The starting design was a 90-residue minibinder that rested its first and fourth helices against the ribosomal protein S18 acetylase RimI, from Verrucomicrobiota.

Target sequence: MVDLVKVSLRAARDNDRSFGFAVKKAAMRPYIEPAWGWDEAFQVEYHRKGWVKQRPQIITLDGADIGTIEIVRGEIGFHLGEFYLFPAYQRQGIGLHLMTALLRDADAAGLPIRLEVFRVNPVQSLYLRCGFRVTGEFKTHYRMERAPMPAVQP

Starting binder: MTEELKKIKELVLELLDMVGDEEKKDRVREIAEDASDSKEFLDEAEDILEDLEIEIKGSGSPEVNSSTFDYQAKQILHKVKKLKKKLEER

Helix 1 reached from the target's W36 to its loop at F138 to T140, while helix 4 lay along the target's W36, D39, F42, Q43 and Y46. All structures and effects here were computed from predicted interfaces, not measured.

## Variant 1: A73V

The binder's A73, in helix 4, had no lasting contact with the target. In the prediction, A73V appeared to impair binding. Valine found no partner either, so the contacts left the loss unexplained.

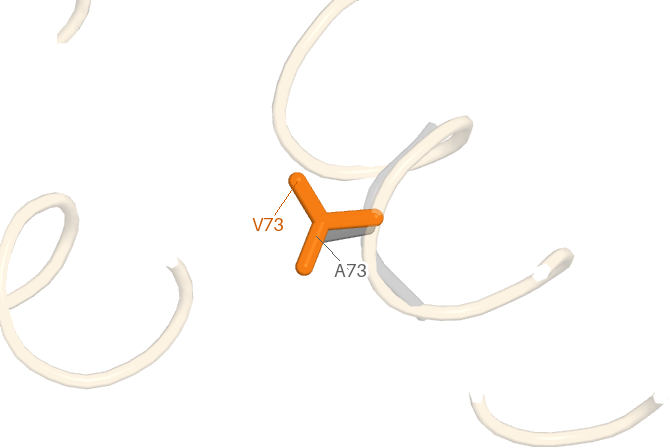
A73V, with the old side chain gray and the new one orange; target residues, blue in close-ups, are too distant to appear. Throughout, dashed lines are the polar contacts of just the one model drawn; only those that persist from model to model count as bonds in the text.

## Variant 2: E63D, F69M, D70G, Q72E

The binder's loop residue E63 formed a salt bridge with target R114, while F69, D70 and Q72 met target E116, Y46 and W36, respectively. With these mutations installed, the binder was predicted to be far inferior. It could not be placed reliably, though glycine may have loosened helix 4.

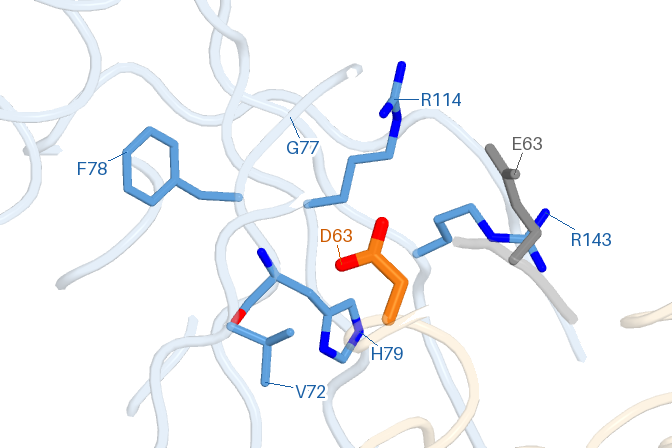
E63D, overlaid on the earlier pose, near target H79, R114 and R143.

## Variant 3: E14Q, E63T, Q72D, K82W

The binder's E14 hydrogen-bonded to target T140, Q72 touched target W36, and E63 and K82 paired with target R114 and D39. With these mutations, the modelled complex seemed far more loosely bound. No trustworthy pose emerged; removing several charged anchors together was a plausible cause.

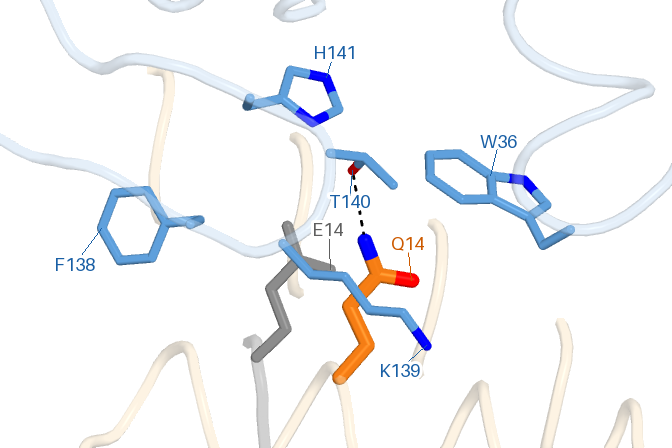
E14Q beside target K139, T140 and H141.

## Variant 4: L11M

In helix 1, the binder's L11 leaned against target W36. Predicted affinity after L11M improved, making this the current lead. Methionine touched the same tryptophan, and its flexible, unbranched chain perhaps fitted the ring better.

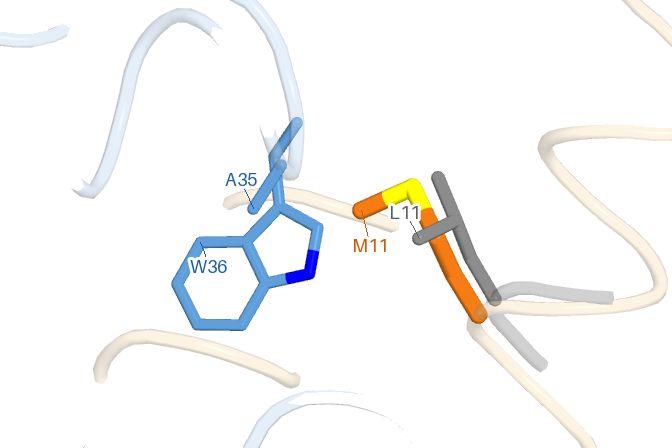
L11M beside target A35 and W36.

## Variant 5: E10D, T68K, Q75W, H78K

In the current lead, E10 grazed target K139, while T68, Q75 and H78 hydrogen-bonded to target E116, Q43 and D39, respectively. Together, the mutations appeared to impair predicted binding severely. Yet D10 and K78 formed salt bridges, K68 reached target H141, and W75 covered target W36 and F42. These attractive contacts did not explain the result.

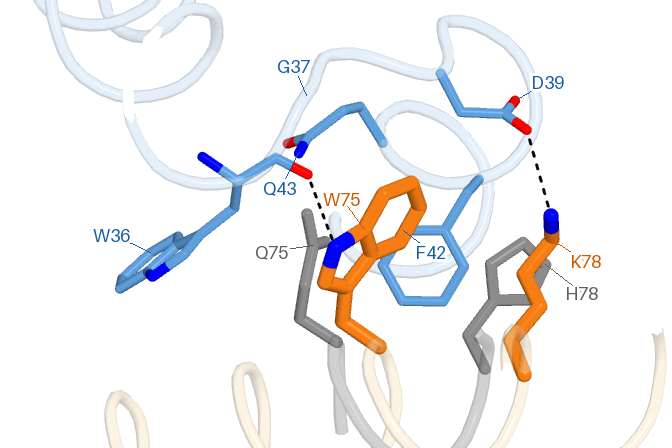
Q75W and H78K near target W36, D39 and F42.

## Variant 6: E14D, D70Q, Q72D, K74L

The binder's E14 hydrogen-bonded along the target backbone from K139 to H141. D70 and K74 met target Y46, and Q72 met target W36 and H141. With these mutations installed, the binder was expected to be far inferior. Of those backbone bonds, D14 kept only the one to target K139, and Q70 merely brushed target Y46. Aspartate was probably too short to span the loop, though its share of the loss was not isolated.

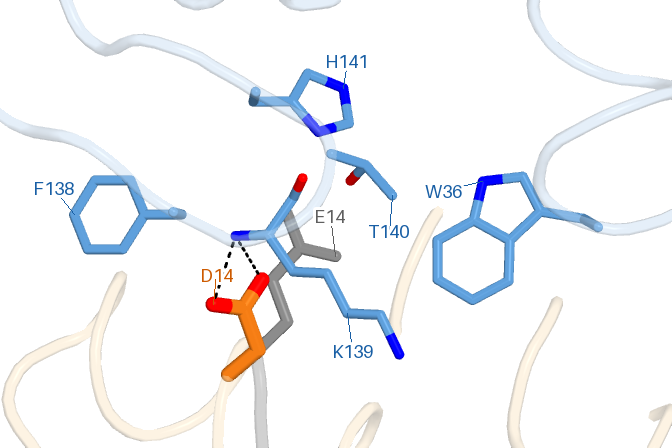
E14D beside target F138, K139, T140 and H141.

## Variant 7: Q75Y

In helix 4, the binder's Q75 touched target F42 and hydrogen-bonded to target Q43 and the G37 backbone. With Q75Y, the modelled complex seemed about as tightly bound, and the current lead stayed. Tyrosine added contact with target W36 and D39 but gave up the Q43 bond, so gains and losses may have cancelled.

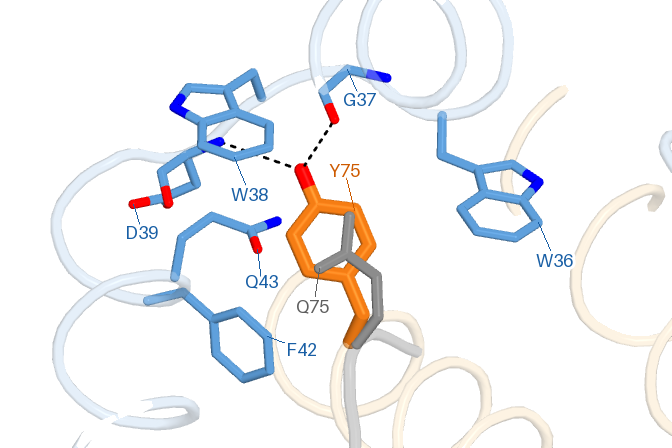
Q75Y among target W36, G37, D39, F42 and Q43.

## Variant 8: S67D, T68L, Q75Y, H78Y

These helix 4 positions hydrogen-bonded to target E70, E116, Q43 and D39, respectively. Predicted affinity after the mutations improved, and all four entered the current lead.

L68 nestled against target W36, E116 and H141, while both tyrosines touched target F42 and hydrogen-bonded to target D39. Broader packing probably outweighed placing D67 near the target's like-charged E70 and E82. Since Q75Y alone had changed little, the gain apparently needed at least one of its companions.

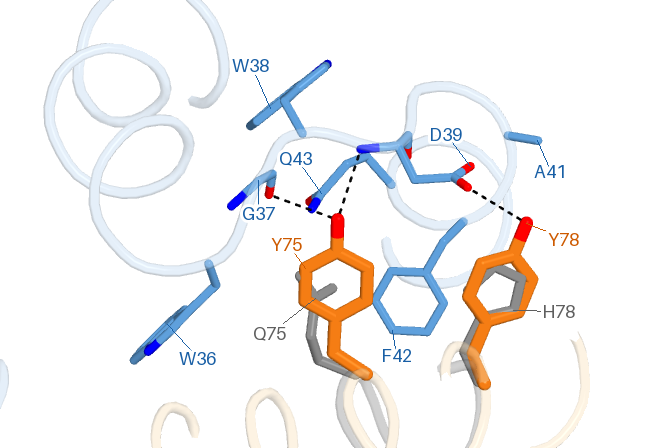
Q75Y and H78Y near target W36, D39 and F42.

## Variant 9: K7L, Y71M, Y75N, Y78F

The binder's K7 hydrogen-bonded to the backbone of target A35, and its three tyrosines gathered around target F42. These mutations appeared to impair binding in the model. L7 had no stable partner, M71 lost target F42 and Q43, N75 covered less surface, and F78 lacked the hydroxyl that had bonded to target D39. Both rings and hydroxyls may have mattered.

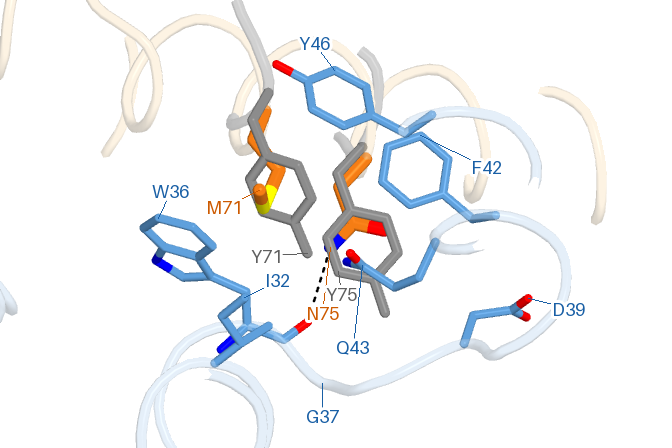
Y71M and Y75N near target W36, F42, Q43 and Y46.

## Variant 10: K74H

The binder's K74 lay across target F42 and Y46. With K74H installed, the binder was predicted to be inferior. Histidine kept both partners, but contacts slipped elsewhere, including binder K79's bond to the target W36 backbone. Lysine's long, pliable chain perhaps suited these rings better.

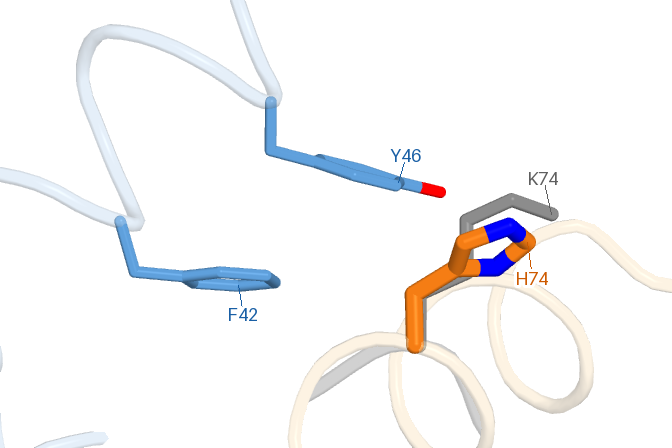
K74H beside target F42 and Y46.

## Variant 11: Y71I, K82E

The binder's Y71 sat among target W36, F42 and Y46 and hydrogen-bonded to target Q43, while K82 paired with target D39. With both mutations, the modelled complex seemed far more loosely bound. I71 kept the aromatic neighbours but lost the hydrogen bonds, and E82 put a negative charge beside target D39. Either could have been costly.

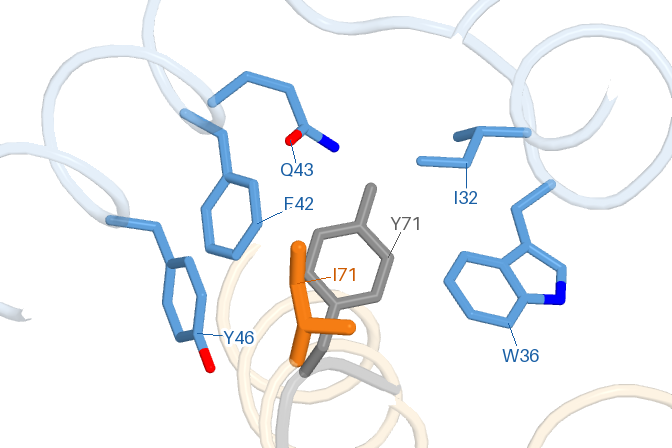
Y71I among target W36, F42, Q43 and Y46.

## Variant 12: L68N, Y71K, Y75S, Y78R

The binder's L68 touched target W36, E116 and H141, and the tyrosines covered the patch around target F42. Predicted affinity after these mutations was sharply reduced. The pose was too uncertain to read, but polar and charged replacements likely suited this aromatic surface poorly.

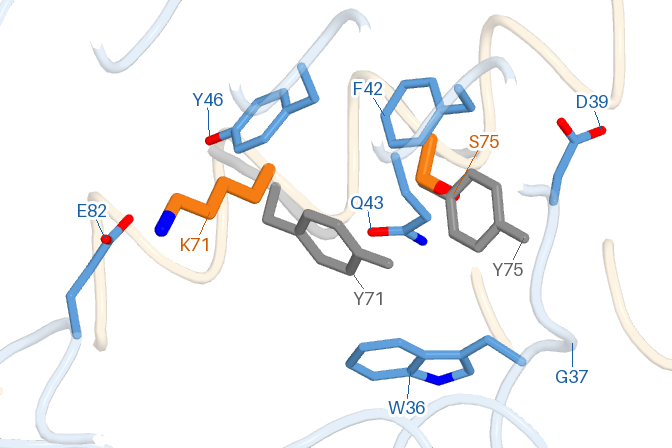
Y75S and Y71K, overlaid on the earlier pose, near target W36, F42 and Y46.

## Variant 13: K7I, Q72I

The binder's K7 bonded to the target A35 backbone, and Q72 rested on target W36. The pair appeared to improve predicted binding and joined the current lead. Both isoleucines touched target W36, one from each helix. Surrounding that ring with nonpolar side chains probably helped, though neither mutation was tried alone.

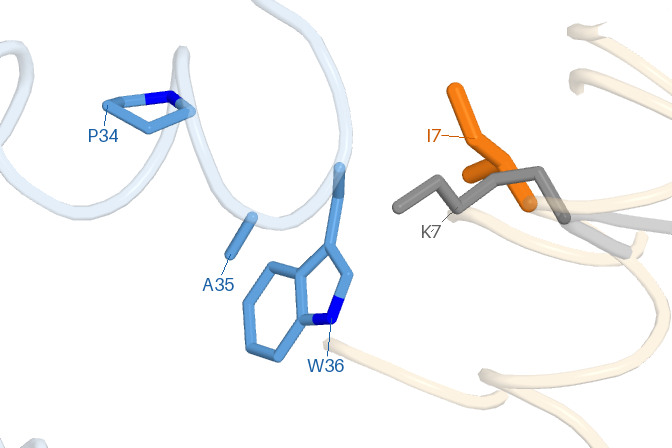
K7I beside target P34, A35 and W36.

## Variant 14: V64P, E89A

Neither the binder's loop residue V64 nor E89, in helix 4, touched the target consistently. With both mutations installed, the binder was predicted to be roughly equivalent, and they were not kept. The new residues also stayed clear of the target, presumably why little changed.

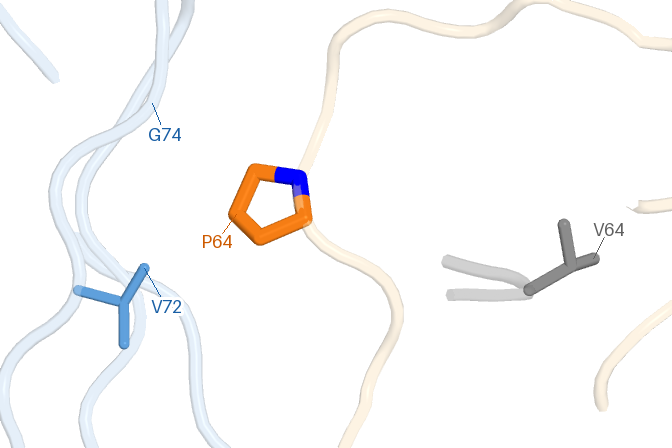
V64P, with the old binder overlaid on the new pose, near target V72 and G74.

## Variant 15: D17R, E63R, D70P, Y75F

The binder's D17 touched target F138, E63 paired with target R143, D70 bonded to target Y46, and Y75 bonded to the target backbone at G37 and D39. With these mutations, the modelled complex seemed much more loosely bound. R17 gained a backbone bond to target E137, but the other positions lost their salt bridge or hydrogen bonds. Those losses likely hurt, and proline may also have strained helix 4.

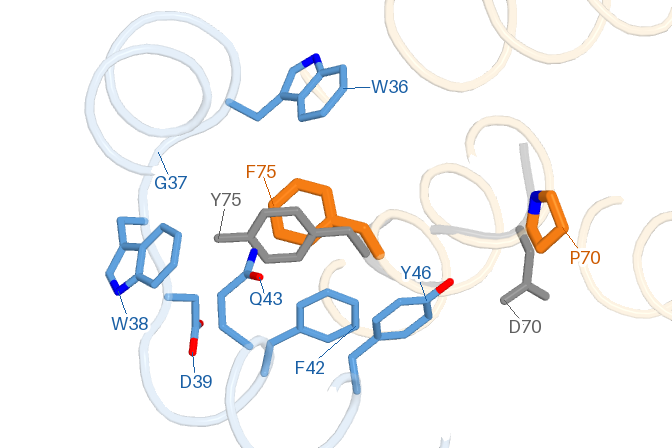
Y75F and D70P near target G37, D39, F42 and Y46.

## Variant 16: M11I, K82R

The binder's M11 rested on target W36, and K82 formed a salt bridge with target D39. Predicted affinity after the pair was greatly reduced. I11 still touched target W36, but binder I7 no longer did, and R82 only skimmed target D39. Side-chain shape seemed to matter even with chemistry conserved, though the two effects could not be separated.

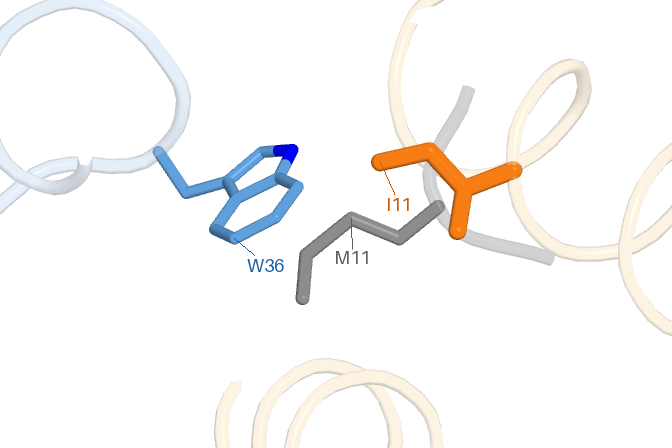
M11I beside target W36.

## The final design

The best design came from variant 13 and carried K7I, L11M, S67D, T68L, Q72I, Q75Y and H78Y. It was predicted to bind far better than the start, with a confidently modelled interface.

Final binder: MTEELKIIKEMVLELLDMVGDEEKKDRVREIAEDASDSKEFLDEAEDILEDLEIEIKGSGSPEVNSDLFDYIAKYILYKVKKLKKKLEER

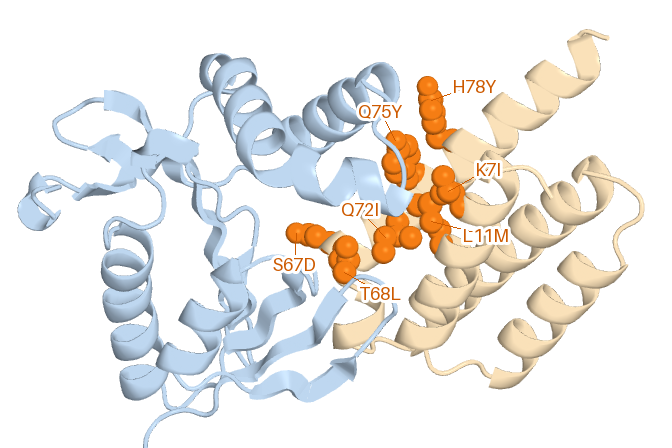
The whole final complex, with the target pale blue, the binder pale orange and the mutated side chains as orange spheres.

So what did this target want? The predictions favored nonpolar side chains around its W36, supplied by binder I7, M11 and I72, with L68 against target E116 and H141. Only methionine's benefit was shown in isolation. Along target D39, F42, Q43 and Y46, they favored tyrosines at binder positions 71, 75 and 78, offering both rings and hydrogen bonds, and lysine at 74. The stronger designs also kept binder E14 reaching the target's T140 loop, D70 bonded to target Y46, and E63 and K82 paired with target R143 and D39.

The predictions disfavored valine at binder position 73 and histidine at 74. Less directly, through combined mutations, they argued against shortening binder E14, placing an acid at 72, replacing K82, or stripping the tyrosines of their rings or hydroxyls.